The target is the HipA N-terminal subdomain 1 domain-containing protein from the FCB group.

Target sequence: MISISTLKKILSRQDGREQLRTPKHEEANLRLQYRKLDVGYLSLYDGKWHFEYTDDFRCQTNVCPLIDFPHTDKPYESEVLWPFFAIRIPGLGQPAVQRVIREENLDKHNEAQLLKRFGKMTIANPFILTPISQE

Starting minibinder sequence: STEYYVKMLEEIREEFKRTGDKREGLELMVEHNSFYQSERGLPPLSKEEAEAYYKLKDEIESN

Structure prediction before any mutation:
Amino acid sequence: MISISTLKKILSRQDGREQLRTPKHEEANLRLQYRKLDVGYLSLYDGKWHFEYTDDFRCQTNVCPLIDFPHTDKPYESEVLWPFFAIRIPGLGQPAVQRVIREENLDKHNEAQLLKRFGKMTIANPFILTPISQE
Amino acid sequence: STEYYVKMLEEIREEFKRTGDKREGLELMVEHNSFYQSERGLPPLSKEEAEAYYKLKDEIESN
């Protein structure tokens, strides 16, 4: 059983995230997976985030749709990264995270770069988010 | 349990009333949902659980 204080502690690791921005001219493509099932694609283009489920996901009934994307046959778009994905970016005040950002020359304000680098999984979430190598 | 799930959403509502922080509120809801479904093997939420989730989401997004 998880308390609200535990949930807030997990989110407090996200210090420094208030200055993140969705880059308007950058493209990103990521795949969301659950075990061996391709669930959906998260894309950034034209300054907007896009999410859509895969055909494989639509053809199975063992895994339910994500609560914030209840319709499996429509695309979603948003100027703001959905919380399901945004919580995957770690607290930028953490020394280990700062070291990676510095050593790999990442832009600490670039939400897409940080999501690609750090967003693979969270403690609570079994869905794996990985960049698609089509750059 | 449904009772636990809904009780945590009420605690998130109270925290949102205290802080006014929409981003934190929505993120707490998603994190709570992630833990709840993951420990149960990703079953669908009950109708009551889903209704409570969407009600709070709408409340936070509207304020």

All structures and changes in binding described here are computational predictions, not laboratory measurements.

## Round 1: I12F

I12F is predicted to impair binding severely, so the starting design remains the parent, the best design so far. Binder Ile12, in helix 1, only grazes target Ile4, and the variant cannot be placed reliably on the target. The larger ring may not fit here.

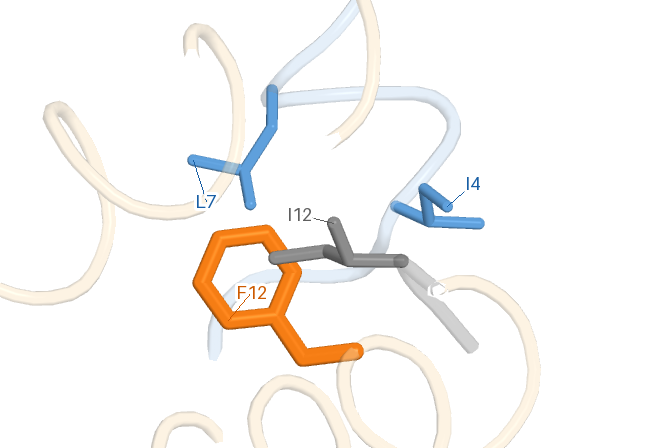
I12F overlaid on the parent's pose near target Ile4 and Leu7, with the old side chain gray, the new one orange and target residues blue. These views use one predicted model apiece and draw its polar contacts as dashes; the text goes by what most predictions agree on, which may be fewer bonds.

## Round 2: E24K

E24K is predicted to improve binding and is kept. In helix 2, the glutamate merely brushes target Lys8 and Leu11, whereas the lysine forms a salt bridge with target Asp15. This charge pairing probably explains the gain.

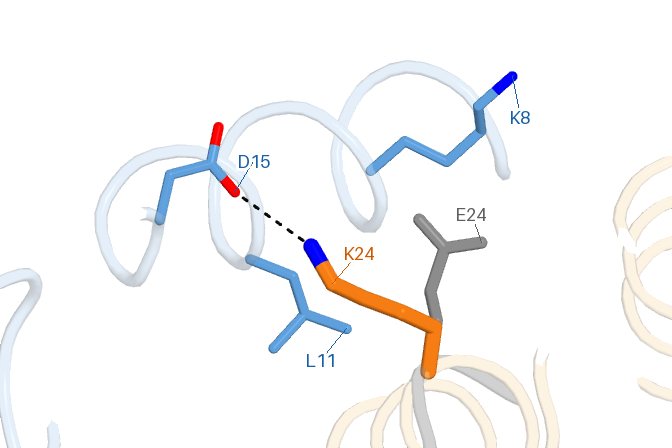
E24K with target Lys8, Leu11 and Asp15.

## Round 3: S1M, I12V, V30F, K57N

Together, these mutations greatly impair predicted binding and are discarded. In the parent, Val30 rests against target Pro83 and Phe84, and Lys57 pairs with target Asp68. Crowding and a lost charge are plausible causes, but the variant has no dependable pose to inspect.

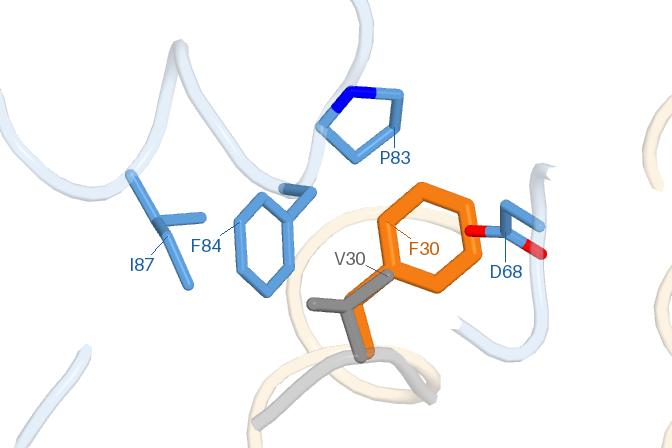
V30F overlaid on the parent's pose near target Pro83, Phe84 and Ile87.

## Round 4: E31L, L42Q

Predicted binding improves with E31L and L42Q, and both are carried forward. In helix 2, Glu31 contacts target Leu7, while Leu31 meets target Leu11 and Ile87, a nonpolar patch likely to prefer an uncharged side chain. In the binder's loop, Gln42 keeps target Tyr34 and Phe127, trades Pro126 for Val63, and adds a backbone hydrogen bond with Cys64. Either mutation could be responsible.

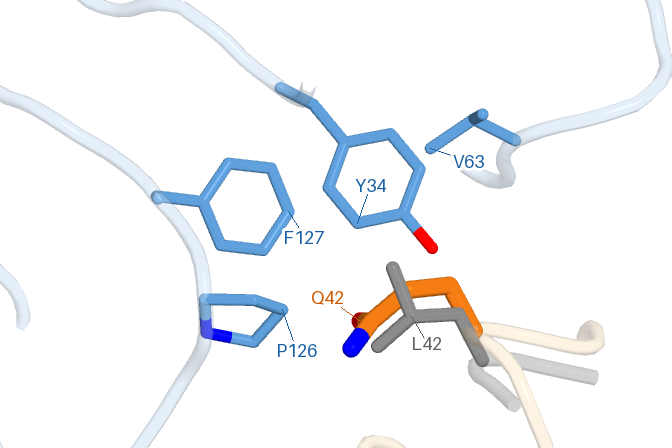
L42Q with target Tyr34, Val63, Pro126 and Phe127.

## Round 5: S34D

S34D is predicted to improve binding and joins the parent. The helix 2 aspartate retains serine's contact with target Ala124 and hydrogen bond to Asn125, and also packs against target Phe84 and Asn125. It appears to fill this site better while remaining polar.

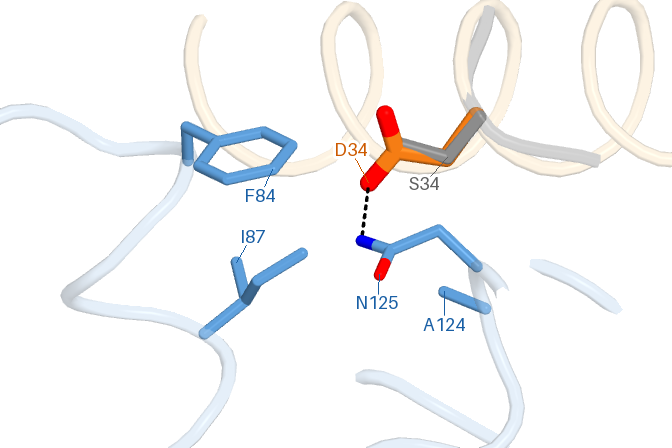
S34D with target Phe84, Ala124 and Asn125.

## Round 6: E39A

E39A leaves predicted binding essentially unchanged and is not adopted. Binder Glu39, in helix 2, only skims target Met1 and Ile2, and alanine makes no lasting contact, so there seems little to lose.

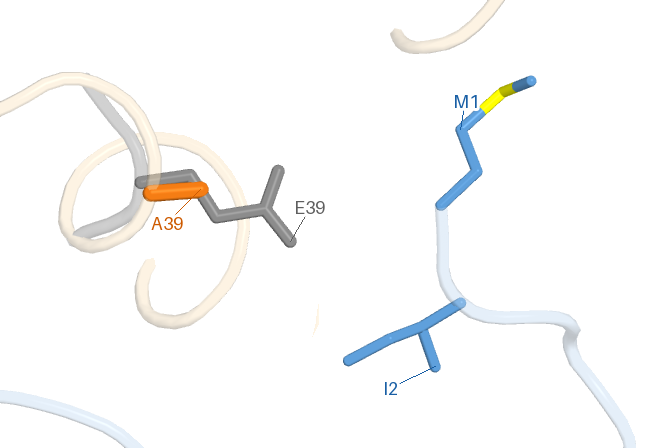
E39A with target Met1 and Ile2.

## Round 7: M8E, E27F, F35L, Q37M

This set is predicted to impair binding, and the parent stands. Binder Phe27 gains nonpolar contacts but forfeits the salt bridge to target Arg17. Binder Glu8 hydrogen-bonds to the backbone of target Ile4 but brings charge beside hydrophobic side chains, and binder Leu35 loses target Leu7, Ile10 and Ile123. Their contributions cannot be separated.

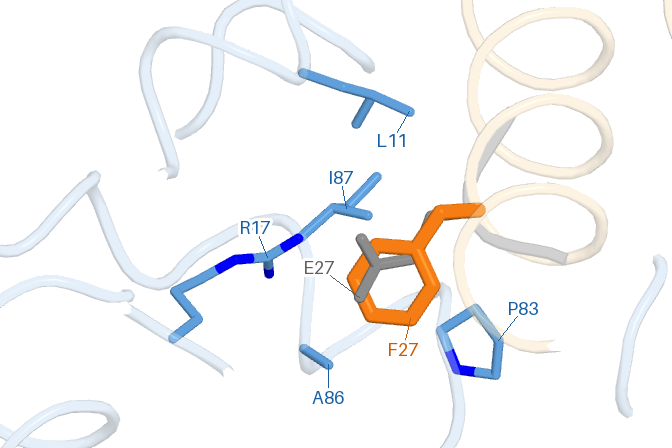
E27F with target Leu11, Arg17, Pro83, Ala86 and Ile87.

## Round 8: M8W, D34L, F35Y, Y54F

Predicted binding is sharply impaired by this combination, which is dropped. No reliable pose emerges. The parent's Asp34 and Tyr54 hydrogen-bond to target Asn125 and the Ile67 backbone, respectively, which their replacements' side chains cannot do. Added bulk at binder positions 8 and 35 may also matter.

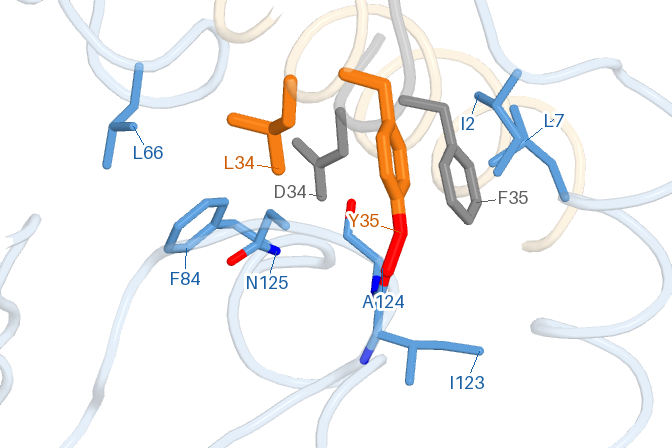
F35Y and D34L overlaid on the parent's pose near target Phe84, Ala124 and Asn125.

## Round 9: E15Q, L26K, E27K, L31F

These mutations are predicted to impair binding heavily and are not kept. The variant's placement is uncertain, but the parent's Glu15 and Glu27 form salt bridges with target Lys8 and Arg17. Removing those acids and adding lysines probably suits this basic surface poorly.

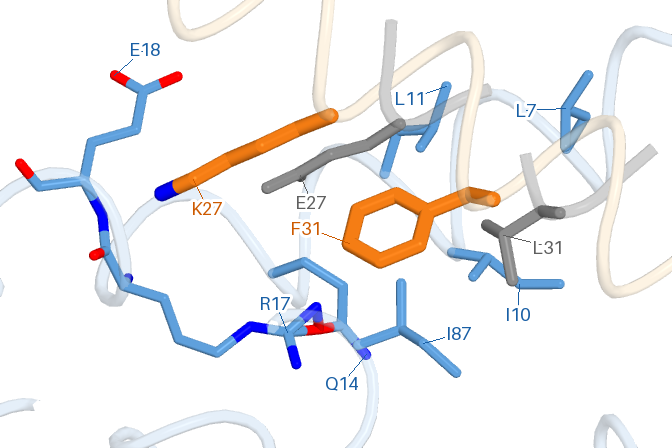
L31F and E27K overlaid on the parent's pose near target Leu11, Arg17 and Ile87.

## Round 10: F35L, E39A, P43A, E51D

This combination is predicted to improve binding and becomes the parent. Binder Leu35 gives up phenylalanine's contacts with target Ile2, Leu7, Ile10 and Ile123, but forms a backbone hydrogen bond with target Ala124 as binder Ser38 loses its own. The other mutated positions make little or no contact. Elsewhere, binder Arg23 gains a salt bridge to target Glu111, and binder Tyr53 a hydrogen bond to target Asp68. The smaller residue may let helix 2 settle differently, although F35L is never tested alone and also appears in the unfavorable round 7.

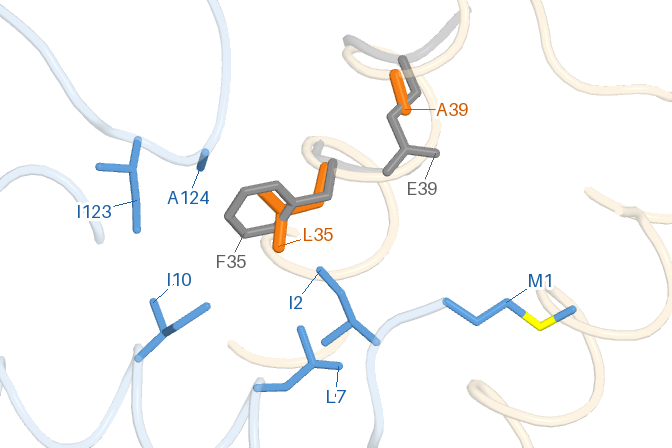
F35L and E39A with target Ile2, Leu7, Ile10, Ile123 and Ala124.

## Round 11: P44A, L45A, Y53F, K57R

These loop and helix 3 mutations impair predicted binding and are set aside. Binder Ala45 no longer reaches target Ile67, and binder Phe53 and Arg57 both lose target Asp68, including the tyrosine's hydrogen bond. A looser hold on this target loop is the likely cause.

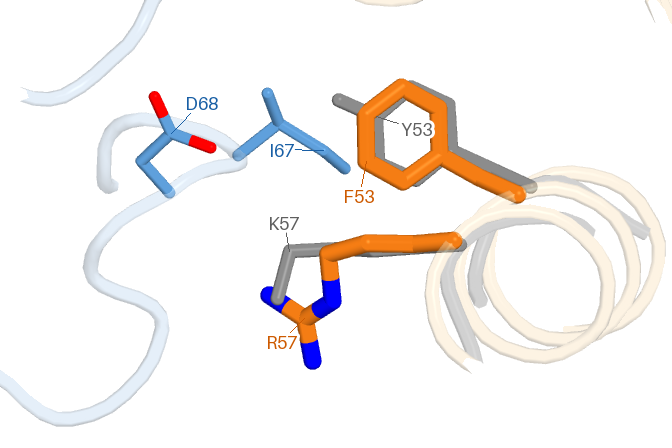
Y53F and K57R with target Ile67 and Asp68.

## Round 12: N33V

Little change in binding is predicted for N33V, so the parent is retained. Both side chains lie against target Ile67. The salt bridge from binder Arg23 to target Glu111 disappears while one forms between binder Lys57 and target Asp68, perhaps compensating.

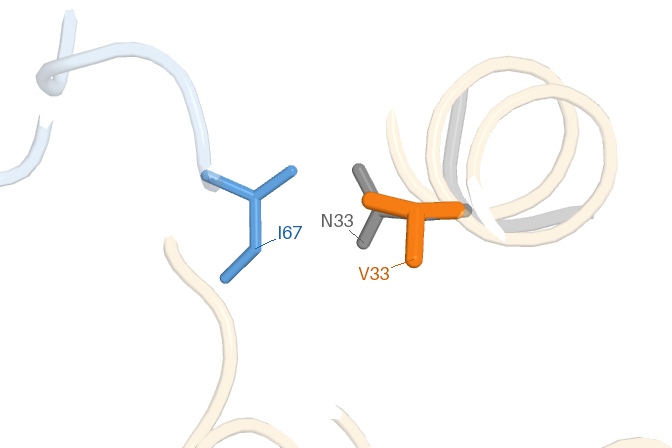
N33V with target Ile67.

## Round 13: L31M

L31M has no appreciable effect on predicted binding and is not adopted. Methionine preserves leucine's contacts with target Leu7, Ile10, Leu11 and Ala124 and adds Ile87, suggesting that either hydrophobic side chain suffices.

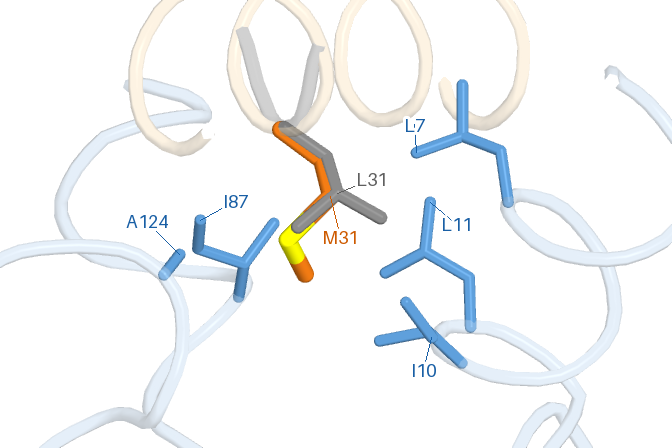
L31M with target Leu7, Ile10, Leu11, Ile87 and Ala124.

## Round 14: E11Q, L45M

The pair is predicted to impair binding and is discarded. Binder positions 11 and 45 still contact target Ile4 and Ile67, respectively, so local contacts do not explain the result. Interactions lost elsewhere, with target Asp68 and Glu111, may contribute.

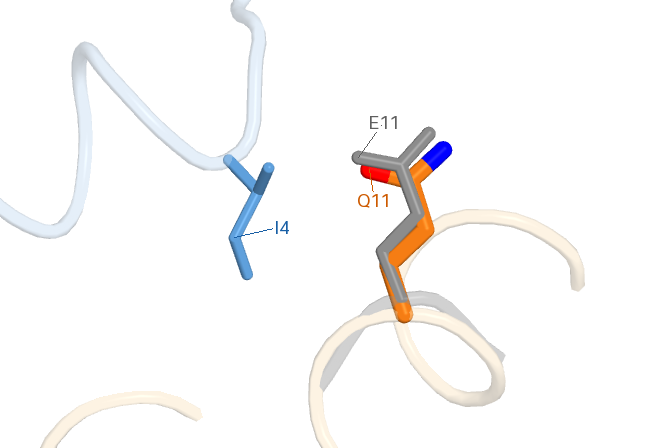
E11Q with target Ile4.

## Round 15: M8I, K24R

With M8I and K24R, predicted binding is about the same, and the parent stays. Binder Ile8 keeps target Ser3 but loses Ile4 and Leu7. Binder Arg24 maintains the salt bridge to target Asp15 and adds contact with Leu11, consistent with either basic residue serving here.

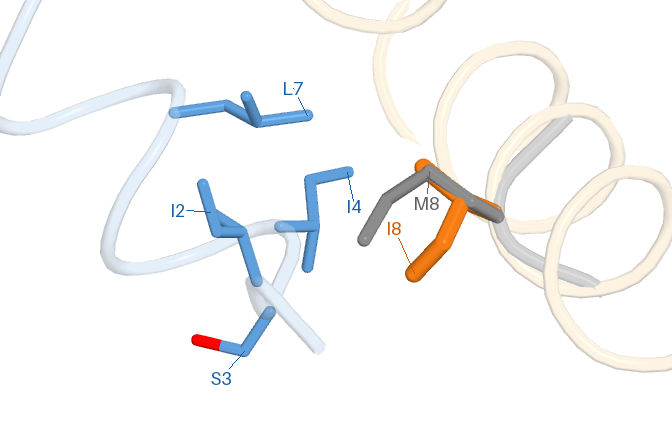
M8I with target Ser3, Ile4 and Leu7.

## Round 16: M8F, Q42I

M8F with Q42I is predicted to impair binding, and neither is kept. Binder Phe8 retains methionine's partners, while Ile42 adds target Val63 and Phe127. The cost may lie farther away, where the binder loses packing against target Asp68 and the salt bridge to Glu111.

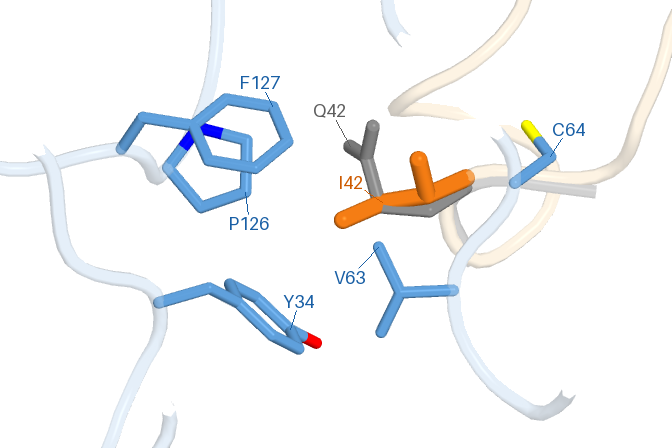
Q42I with target Tyr34, Val63, Pro126 and Phe127.

## Round 17: Y4H, L26S, L31K, Q42V

A large impairment of binding is predicted for this set, which is dropped. Binder His4 loses tyrosine's hydrogen bond to the backbone of target Ile2, and binder Lys31 puts a charge among target Leu7, Ile10 and Ile87. Burying that charge is probably costly, though its effect is not isolated.

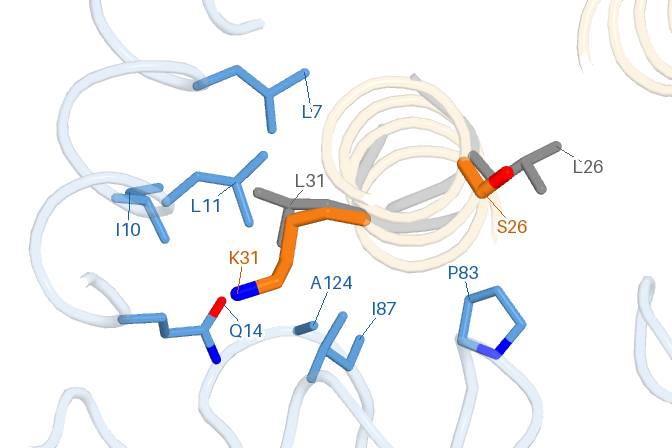
L31K and L26S with target Leu7, Ile10, Pro83 and Ile87.

## Round 18: E27D, D34S

E27D and D34S are predicted to impair binding severely, leaving the parent in place. The shorter Asp27 still pairs with target Arg17 but loses Ile87, and binder Ser34 loses target Phe84 and Asn125. The backbone bond from binder Leu35 to target Ala124 also disappears. Side-chain reach seems to matter along helix 2.

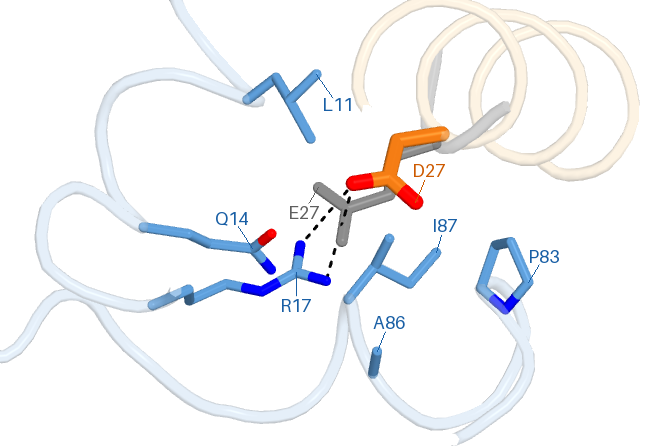
E27D with target Leu11, Arg17 and Ile87.

## Final design and target preferences

The best design is that of round 10, with greatly improved predicted binding over the start and a confidently modelled interface. It carries E24K, E31L, S34D, F35L, E39A, L42Q, P43A and E51D.

Final sequence: STEYYVKMLEEIREEFKRTGDKRKGLELMVLHNDLYQSARGQAPLSKEEADAYYKLKDEIESN

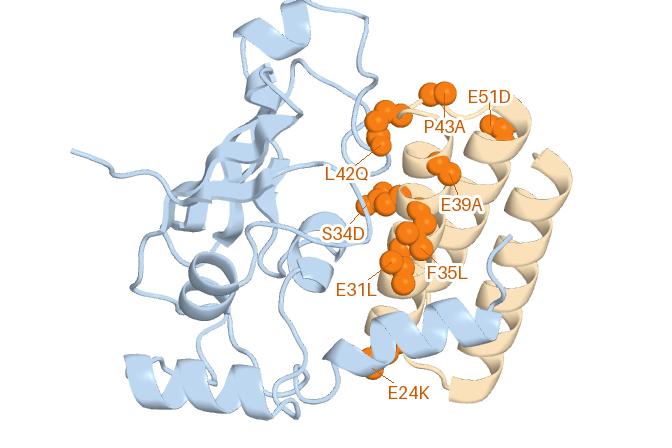
The final complex, with the target pale blue, the binder pale orange and side chains that differ from the start as orange spheres.

The predictions favor an interface centered on binder helix 2. Single mutations support lysine at position 24, facing target Asp15, and aspartate at 34, against target Phe84 and Asn125. Combined mutations suggest glutamate at 27 for target Arg17, and leucine or methionine at 31 for the hydrophobic patch around target Leu7 and Leu11. Binder Leu28, Val30 and Leu35 complete this face.

On one flank, binder Tyr4, Met8 and Glu15 engage the target's N-terminal segment through a hydrogen bond, nonpolar packing and a salt bridge. On the other, binder Leu45, Tyr53, Tyr54 and Lys57 hold target Ile67 and Asp68, with both tyrosines supplying hydrogen bonds. Binder positions 33 and 39 tolerate valine and alanine, respectively.

The predictions disfavor phenylalanine at binder position 12. Less certainly, because the mutations come in groups, they also disfavor aromatic bulk at 8, 30 or 31, charge at 31, a shorter or nonacidic residue at 27, and removal of the tyrosine hydroxyls at 53 and 54.